# Computational notebook: an antibody Fv against a DUF222 domain-containing protein

## The starting design

The target was a DUF222 domain-containing protein from Actinomycetota, and the binder was an antibody Fv made of a heavy variable domain (HC) and a light variable domain (LC). The structures and the binding outcomes below were all computed, not measured, so whether any of these designs really binds is unknown. Residues are numbered sequentially along each chain shown, not by an antibody scheme.

Target sequence: MTLAADRELGTREFAMEDISTGVHASGFGQVGDGRSFSFHIERQQLVIEVYRPRLSGPVPVEDDVVAMATRKLTDIDLSDERSLSATVRDAVADAQRVSRATR

Starting binder sequence: VH: QVQLVESGGGVVQPGRSLRLSCAASGFTFSDYDMHWVRQAPGKGLEWVALIRKNEDKKYYSDSVKGRFTISRDNSKNTLYLQLKSLRPDDTAVYYCVGLNNLVFAPLTAHWGQGTLVTVSS VL: DIQMTQSPSSLSASIGDRVTITCRASRHDDEGLNWYQHKPGRAPKLLIYEASKLQAGVPSRFSGSGSGTDFTFTISSLQPEDFATYYCQQEEFSSWAFGGGTKVDIK

Predicted structure:
Amino acid sequence: MTLAADRELGTREFAMEDISTGVHASGFGQVGDGRSFSFHIERQQLVIEVYRPRLSGPVPVEDDVVAMATRKLTDIDLSDERSLSATVRDAVADAQRVSRATR
Amino acid sequence: QVQLVESGGGVVQPGRSLRLSCAASGFTFSDYDMHWVRQAPGKGLEWVALIRKNEDKKYYSDSVKGRFTISRDNSKNTLYLQLKSLRPDDTAVYYCVGLNNLVFAPLTAHWGQGTLVTVSS
Amino acid sequence: DIQMTQSPSSLSASIGDRVTITCRASRHDDEGLNWYQHKPGRAPKLLIYEASKLQAGVPSRFSGSGSGTDFTFTISSLQPEDFATYYCQQEEFSSWAFGGGTKVDIK
């Protein structure tokens, strides 16, 4: 079992900068250590992507992804901004490192 | 309390097969990516293979690709390495390594004590 | 396909000496670099992750620095328990690459 402290964002300044609720929920934000994240709905899952601090271009691309998390939609109230935001924060803290070859 | 214990090593002739096992305890095995790393006598550490926690994706070094198969059984908390078509240069201590890859947490790496595989004629 | 060039391959030093080991990656990568200590008969031990972050329980005499392709590992004041082989390691494309190792012998 991963210890709860190992999943925490610590003192990082998590900030949701944009959030859209509903069946096509999406958004993006910052972790405060130079890394950013986005989320969207794909194949009936909430998908979170965490990006490297130095993006390859003006917007994040697939090669910028350094970590990912997913959540089942059955556990999320997509219409409630507070609930969606809390789920996204929790998922970002639980994001797992990925390699470029597995993207 | 965390433990990784390798087994299945031994002396075999070239061209033969072995199956290594790694029993895990003291942590949630299914949350971890699992690796095999080996060290030939007098040599440094060499990465061998990876199996991911969630997608069962498998990756191999070029030196073993096509000959070795990594697998896992999460219900038994066990990692496996099937070694086929063994060569003398596969002689090494084989280590099991567990990695919890949370990007915002300190890297956690657990290593076993290793099991010796000797391939000689 | 990262290749790690680690130097020196061995060194001898006295207790209290400052020891420096270098590692060069063949490709720039900002995913960080790890340093391991390996003593005979024991499993390797992670000391430094993400180039410069000290693992919990590791004495502060160990440190790491560098970015991009050039990385340095330092023991500020060598102790008798520090004789070991040290390895740099980096992950890219779902594979690991280790440096060749540096054996540190205590005079």
């Amino acid at each position: 079992m991963t210890l709860a402290a190992d999943r925490e964002l610590g003192t990082r300044e998590f900030a949701m900068e944009d959030i859209s609720t509903g069946v096509h929920a999406s958004g993006f934000g910052q972790v405060g250590d130079g890394r950013s994240f986005s989320f969207h709905i794909e194949r009936q899952q909430l998908v979170i992507e965490v990006y490297r601090p130095r993006l390859s271009g003006p917007v994040p691309v697939e090669d910028d992804v350094v970590a990912m998390a997913t959540r089942k939609l059955t556990d999320i109230d997509l219409s409630d901004e507070r609930s969606l935001s809390a789920t996204v924060r929790d998922a970002v803290a639980d994001a797992q490192r990925v390699s470029r070859a597995t993207r | 309390q965390v433990q990784l214990v390798e087994s299945g090593g031994g002396v075999v002739q070239p061209g033969r097969s072995l199956r290594l096992s790694c029993a895990a305890s003291g942590f949630t095995f299914s949350d971890y990516d699992m690796h095999w790393v080996r060290q030939a006598p007098g040599k440094g550490l060499e990465w061998v293979a990876l199996i991911r926690k969630n997608e069962d994706k498998k990756y191999y070094s070029d030196s073993v690709k096509g000959r070795f198969t990594i697998s896992r059984d999460n219900s038994k908390n066990t990692l496996y390495l099937q070694l086929k078509s063994l060569r003398p240069d596969d002689t090494a201590v084989y280590y099991c390594v567990g990695l919890n890859n949370l990007v915002f947490a300190p890297l956690t790496a657990h290593w076993g004590q290793g099991t010796l595989v000797t391939v000689s004629s | 396909d990262i290749q790690m060039t680690q130097s020196p391959s061995s060194l001898s030093a006295s207790i209290g000496d400052r020891v420096t080991i270098t590692c060069r990656a063949s490709r720039h990568d900002d995913e960080g670099l790890n340093w391991y200590q390996h003593k005979p008969g024991r499993a390797p031990k992670l000391l430094i992750y993400e180039a410069s972050k000290l693992q919990a329980g590791v004495p502060s005499r160990f440190s790491g620095s560098g970015s991009g392709t050039d990385f340095t590992f330092t023991i500020s004041s060598l102790q008798p328990e520090d004789f070991a082989t040290y390895y740099c390691q980096q992950e890219e494309f779902s594979s690991w690459a280790f440096g060749g190792g540096t054996k540190v012998d205590i005079k």

The starting Fv had no reliable placement on the target. Its modelled position was too uncertain to say which residues met which, so the notebook opened without a trustworthy map of the interface. Each mutant below was compared with the parent sequence, meaning the best design up to that point.

## CDR-H1 and the CDR-H3 loop

If HC T28F was applied to the parent sequence, binding was predicted to stay about flat, and the parent sequence was kept. Position 28 lies in CDR-H1. The mutation replaced a small polar threonine with a large aromatic phenylalanine, but neither version was placed confidently, so no contact could be credited or blamed.

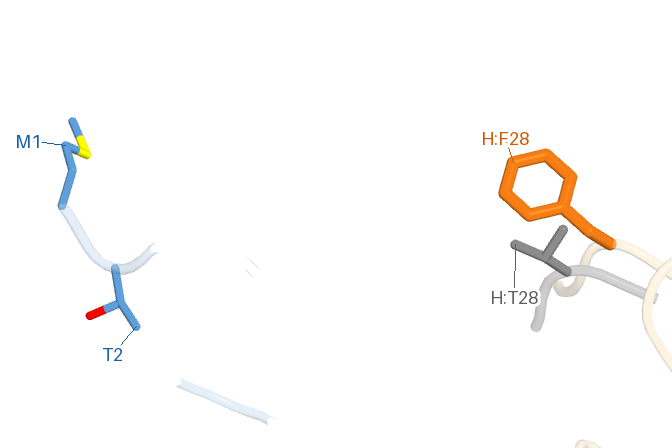
Close-up of HC T28F, with the old side chain in gray, the new one in orange and target residues M1 and T2 in blue. The close-ups each come from a single predicted structure, whose polar contacts are dashed; a bond that most other predictions lack is treated as absent in the text.

When HC N100Q + HC L102P were put into the parent sequence, affinity for the target was predicted to fall, and neither mutation was kept. Both positions are in CDR-H3. N100Q lengthened a polar side chain, while L102P exchanged a flexible leucine for a rigid proline. Perhaps the proline restricted the loop, but there was no dependable contact map before or after, and the two effects could not be separated.

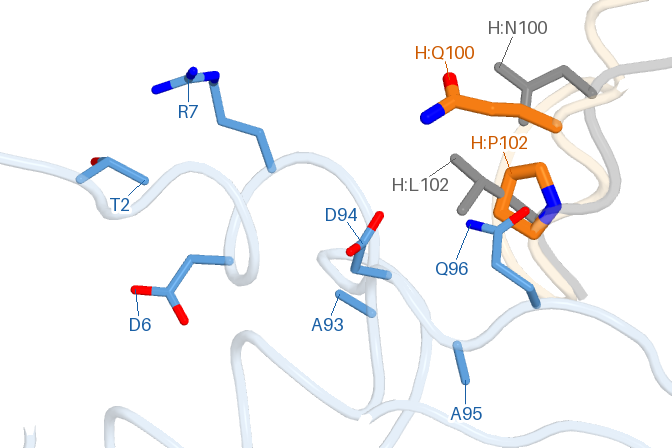
Close-up of HC N100Q and HC L102P, with target residues T2, D6, R7, A93, D94, A95 and Q96.

Predicted binding to the target after HC F104Y: improved, tentatively. The mutation was carried forward. The old phenylalanine, in CDR-H3, had no reliable placement. The new tyrosine was modelled against target L9, R12, V31, D33, V92 and A93, with hydrogen bonds to target D33 and R35. The likely reason is that tyrosine keeps an aromatic ring for the apolar neighbors and adds a hydroxyl for the charged ones.

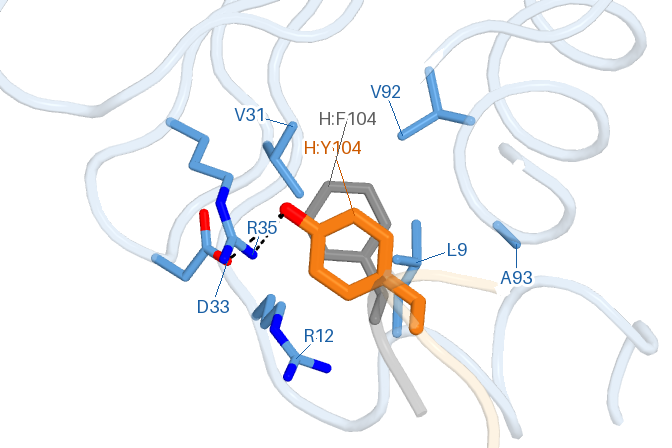
Close-up of HC F104Y, with target residues L9, R12, V31, D33, R35, V92 and A93.

## CDR-H3 beside the light-chain loops

If HC V103L + LC H28G was applied to the parent sequence, binding was predicted to go up, and both mutations were carried forward. HC V103 had rested against target A67, A95 and R97. Leucine kept the contacts with A67 and R97 and reached target R35 and V50, while the backbone hydrogen bond to target A95 survived. HC Y104 lost its contact with target R12. LC position 28, in CDR-L1, had no lasting target contact in either version. Leucine's extra bulk probably helped fill this partly apolar patch, although the pairing leaves some doubt.

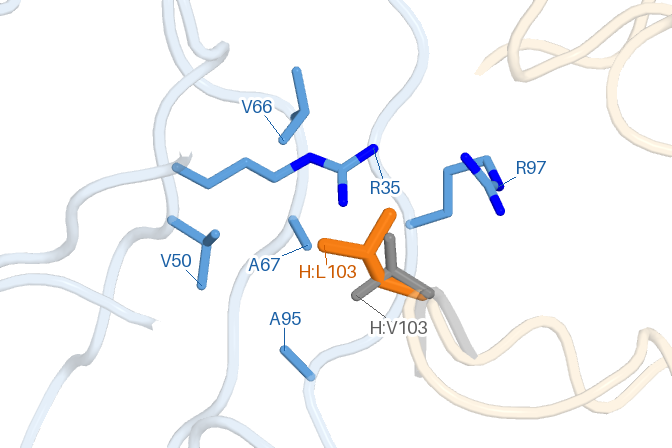
Close-up of HC V103L, with target residues R35, V50, V66, A67, A95 and R97.

When HC D33N + HC N101I + HC Y104W + LC E92A were put into the parent sequence, affinity for the target was predicted to fall sharply, and the parent sequence was retained. Beforehand, HC D33 in CDR-H1 grazed target Q96. HC N101 lay against target R97 and shared a backbone hydrogen bond with it. HC Y104 touched target V31, D33 and V92 and hydrogen-bonded to D33. LC E92, in CDR-L3, had no lasting contact. None of the replacements was placed confidently. Tryptophan is larger than tyrosine and lacks its hydroxyl, which may have contributed, but four simultaneous changes hide the cause.

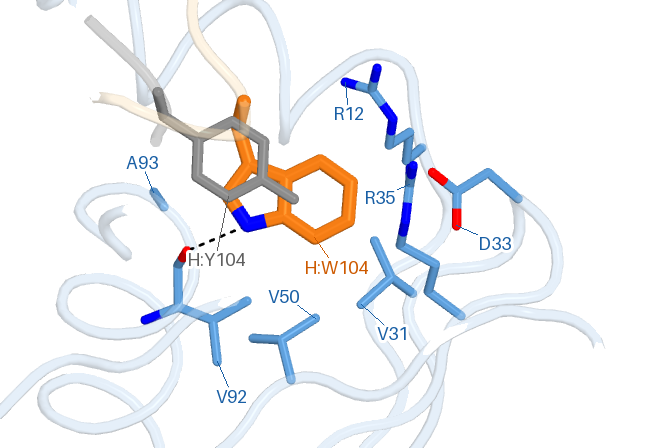
Close-up of HC Y104W, with target residues R12, V31, D33, R35, V50, V92 and A93.

Predicted binding to the target after HC A105E + LC G32M + LC E92Y + LC F93T: improved, tentatively. All four mutations were carried forward. LC M32, where glycine had made no lasting contact, now lay against target R97. LC Y92, replacing an equally unengaged glutamate, met target S99, R100 and A101. LC F93 had only skimmed target S99; T93 touched V98, and both its backbone and its side chain hydrogen-bonded to the backbone of S99. In contrast, HC E105 replaced an unengaged alanine and sat near target E8, another negative charge. The new light-chain contacts plausibly outweighed that repulsion, though no single mutation can take the credit.

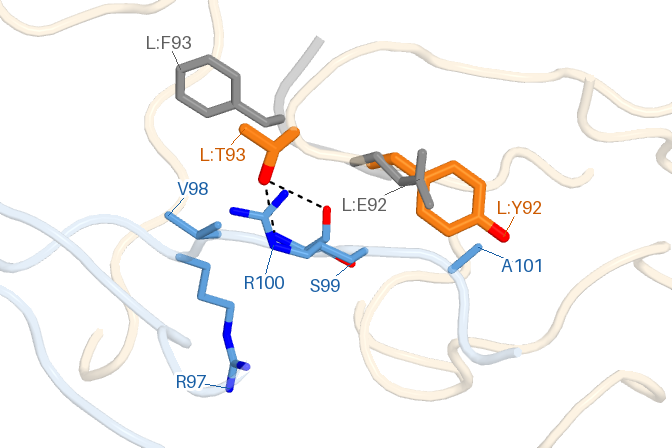
Close-up of LC E92Y and LC F93T, with target residues R97, V98, S99, R100 and A101.

If HC E105Y was applied to the parent sequence, binding was predicted to go up, and the mutation was carried forward. The glutamate had faced target E8 with like charge, whereas the tyrosine rested against target L3. As the only change, it points directly at position 105: removing the negative charge and adding an aromatic surface probably suited this spot.

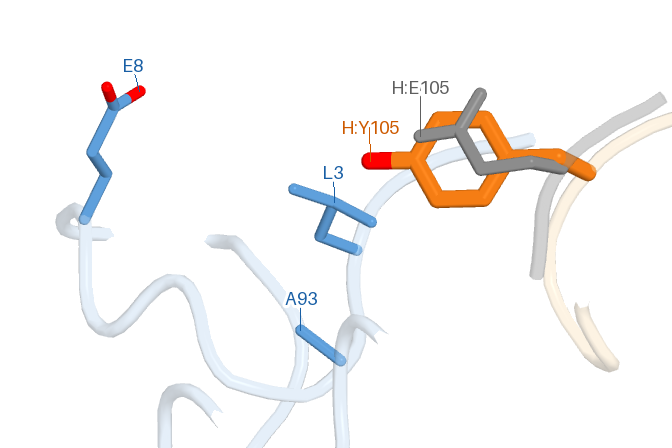
Close-up of HC E105Y, with target residues L3, E8 and A93.

## CDR-H3, CDR-H2 and LC position 92

When HC L103F + LC Y92K were put into the parent sequence, affinity for the target was predicted to fall sharply, and neither mutation was kept. F103 retained leucine's contacts with target R35, V50, A67 and R97, as well as the backbone bond to A95, and added R12, V31 and V66. Yet the whole binder shifted, and HC Y104 and HC D33 lost their hydrogen bonds to target D33 and Q96. LC Y92 had rested against target A101; K92 merely grazed S99 and T102. The lost A101 contact may have mattered, but the larger phenylalanine changed at the same time.

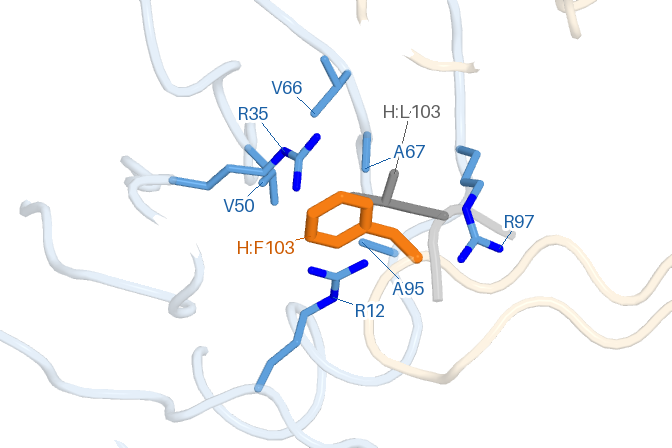
Close-up of HC L103F, with target residues R12, R35, V50, V66, A67, A95 and R97.

Predicted binding to the target after HC L102I + LC E50T: reduced, tentatively. The parent sequence stood. HC L102 had touched target Q96; I102 touched D94, A95 and Q96. LC E50, in CDR-L2, had grazed target R97, whereas T50 hydrogen-bonded to it. HC K53 also gained a hydrogen bond to Q96. These contacts do not explain the decline.

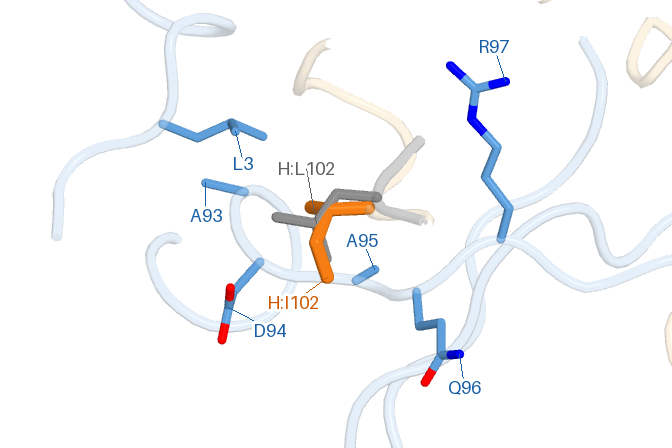
Close-up of HC L102I, with target residues L3, A93, D94, A95, Q96 and R97.

If HC D33Y + HC K53R + HC D56E + LC Y92R was applied to the parent sequence, binding was predicted to go down sharply, and the parent sequence was retained. HC D33 had hydrogen-bonded to target Q96, HC K53 had grazed the same residue, and HC D56 had no lasting contact. LC Y92 had rested against target A101. None of the four replacements was placed confidently. Swapping the small acidic D33 for a bulky tyrosine may have cost the Q96 bond, but the combination does not isolate that loss.

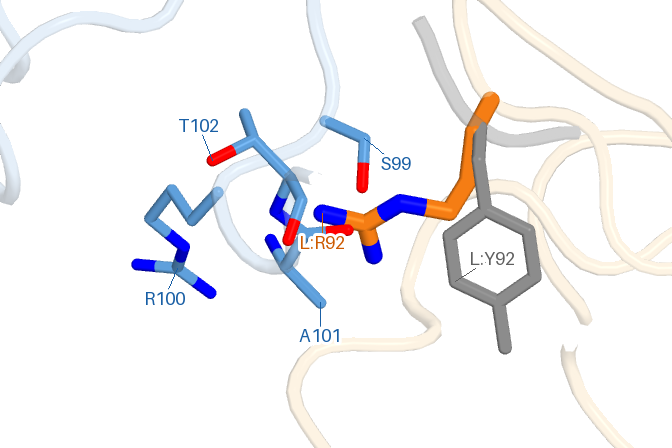
Close-up of LC Y92R, laid onto the earlier design's pose, with target residues S99, R100, A101 and T102.

When HC R52S + HC D56T + HC Y59M + LC Y92F were put into the parent sequence, affinity for the target was predicted to fall sharply, and none was kept. HC R52 had grazed target Q96, and serine lost even that; HC positions 56 and 59 made no lasting contact in either form. LC Y92 left target A101, and F92 met target V66 in a shifted pose. LC S94 gained a contact with T102, but LC D30 lost its hydrogen bond to S99 and LC M32 its contact there. Phenylalanine lacks tyrosine's hydroxyl, which might have mattered, but the cause remains unresolved.

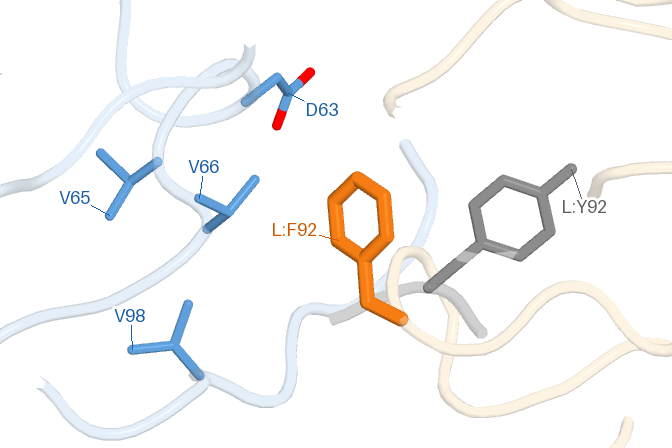
Close-up of LC Y92F, with the old binder laid onto the new pose and target residues D63, V65, V66 and V98.

Predicted binding to the target after LC D29N + LC Y92L: improved, tentatively. Both mutations were carried forward. D29, in CDR-L1, had grazed target R100; N29 lightly touched S99, R100, A101 and T102. L92 kept the contact with A101 and added R100. LC G28 gained a backbone hydrogen bond with T102, while LC D30 lost its bond to S99 and LC K53 came near the like-charged R97. Leucine's compact apolar side chain probably suited A101, but N29 shares any credit.

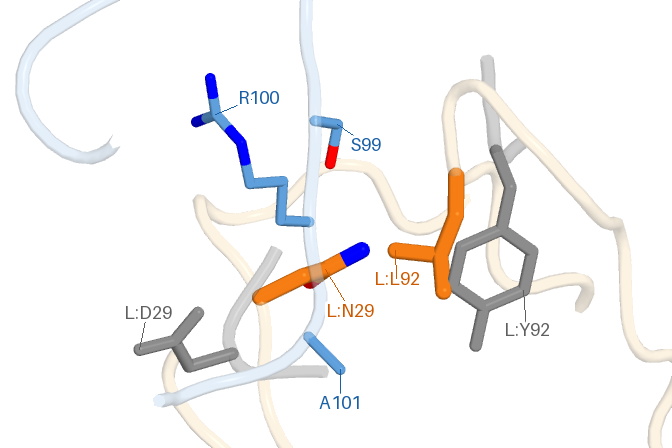
Close-up of LC D29N and LC Y92L, with target residues S99, R100 and A101.

## CDR-H3 and CDR-L1

If HC Y105G + LC G28H was applied to the parent sequence, binding was predicted to go down sharply, and the parent sequence was kept. HC Y105 had rested against target L3; G105 only skimmed E8. LC H28 preserved glycine's backbone hydrogen bond with T102. Elsewhere, HC L102 moved from Q96 to D94, HC Y104 gained L9, and HC R52 lost its hydrogen bond to Q96. Losing the tyrosine side chain probably hurt, though histidine may have contributed.

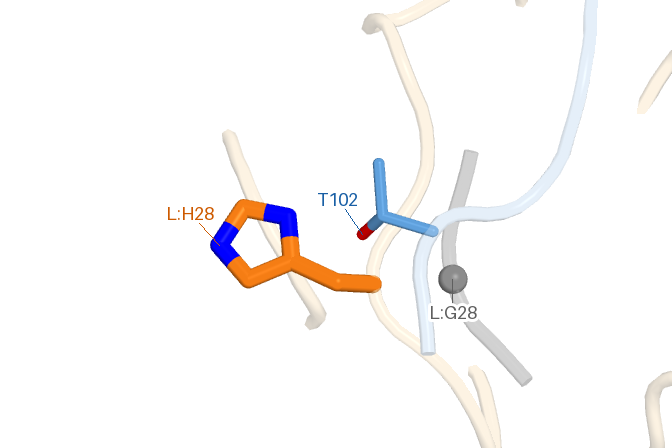
Close-up of LC G28H, with target residue T102.

When HC L103G + HC P106E were put into the parent sequence, affinity for the target was predicted to fall sharply, and neither was kept. L103 had covered target R35, V50, A67 and R97, with a backbone hydrogen bond to A95; P106 had no lasting contact. Neither replacement was placed confidently. Glycine has no side chain to replace leucine's apolar contacts, a likely cause, although P106E also changed the loop.

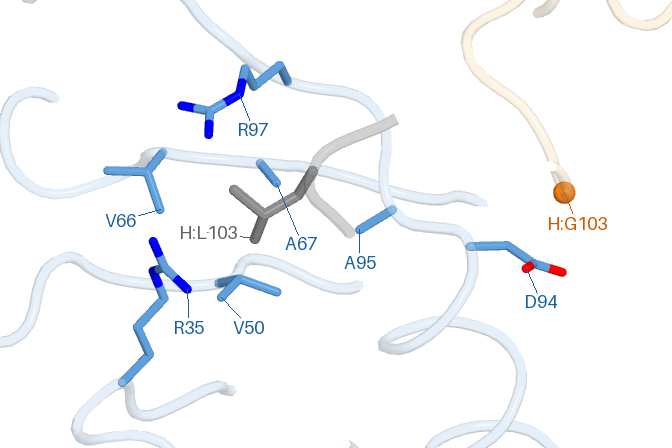
Close-up of HC L103G, laid onto the earlier design's pose, with target residues R35, V50, V66, A67, D94, A95 and R97.

Predicted binding to the target after HC Y104F + HC Y105E + LC G28H + LC L92E: sharply reduced, tentatively. The parent sequence stood. Y104 had touched V31 and D33 and hydrogen-bonded to D33 and R35; F104 touched L9, V31, V92 and A93 without those bonds. Y105 left L3, and E105 faced E8 with like charge, despite a backbone hydrogen bond to R97. LC G28 had shared a backbone bond with T102, but H28 only grazed R100, A101 and T102. LC L92 had rested against R100 and A101; E92 merely skimmed S99 and A101. Losing the tyrosine hydroxyl at 104 is one likely contributor among four changes.

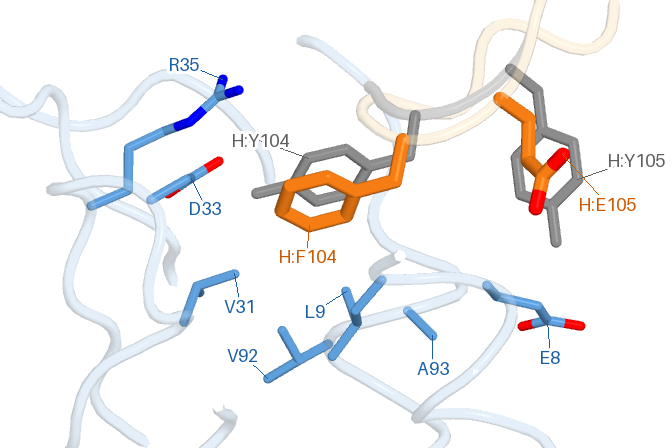
Close-up of HC Y104F and HC Y105E, with target residues E8, L9, V31, D33, R35, V92 and A93.

## The final complex

The best design overall was the parent sequence that carried LC D29N + LC Y92L. It was predicted to bind far better than the starting design, and its modelled interface was confident.

Final binder sequence: VH: QVQLVESGGGVVQPGRSLRLSCAASGFTFSDYDMHWVRQAPGKGLEWVALIRKNEDKKYYSDSVKGRFTISRDNSKNTLYLQLKSLRPDDTAVYYCVGLNNLLYYPLTAHWGQGTLVTVSS VL: DIQMTQSPSSLSASIGDRVTITCRASRGNDEMLNWYQHKPGRAPKLLIYEASKLQAGVPSRFSGSGSGTDFTFTISSLQPEDFATYYCQQELTSSWAFGGGTKVDIK

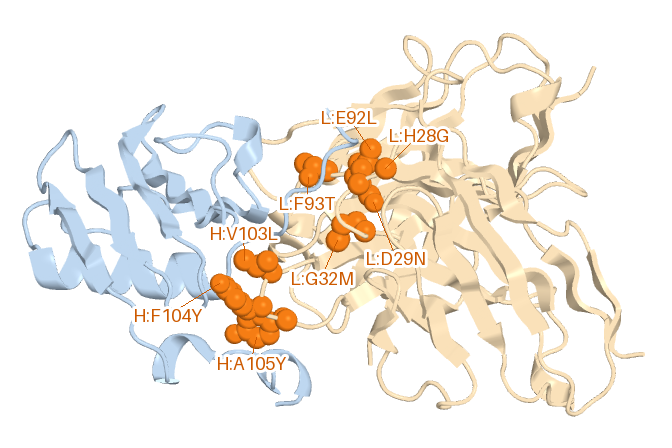
The whole final complex, with the target in pale blue, the binder in pale orange and side chains that differ from the start shown as orange spheres.

## What this target wants from a binder

The predictions favored a CDR-H3 centered on three neighboring side chains. HC 104 favored tyrosine, which combined an aromatic ring with hydrogen bonds to target D33 and R35; the gain from phenylalanine was seen in isolation. HC 103 favored leucine against R35, V50, A67 and R97. Valine was smaller, while phenylalanine and glycine appeared only in much weaker predicted combinations. HC 105 favored tyrosine against L3, and an acid near E8 was best avoided, as the single E105Y mutation supported.

Around that center, the predictions favored keeping HC D33 and HC R52, which both hydrogen-bonded to Q96 in the final model, and HC N101, which engaged R97. Their replacements were tried only in groups, so their individual weights remain uncertain.

On the light chain, position 92 favored a side chain that rested against A101, as tyrosine and then leucine did. Lysine, arginine, glutamate and phenylalanine all failed to keep that contact with confidence, always alongside other mutations. LC T93 bonded to S99, LC M32 lay against R97 and S99, and LC E50 formed a salt bridge with R97; these looked worth preserving, though none was tested alone. Glycine at LC 28 was also the safer choice, since both returns to histidine accompanied large predicted losses.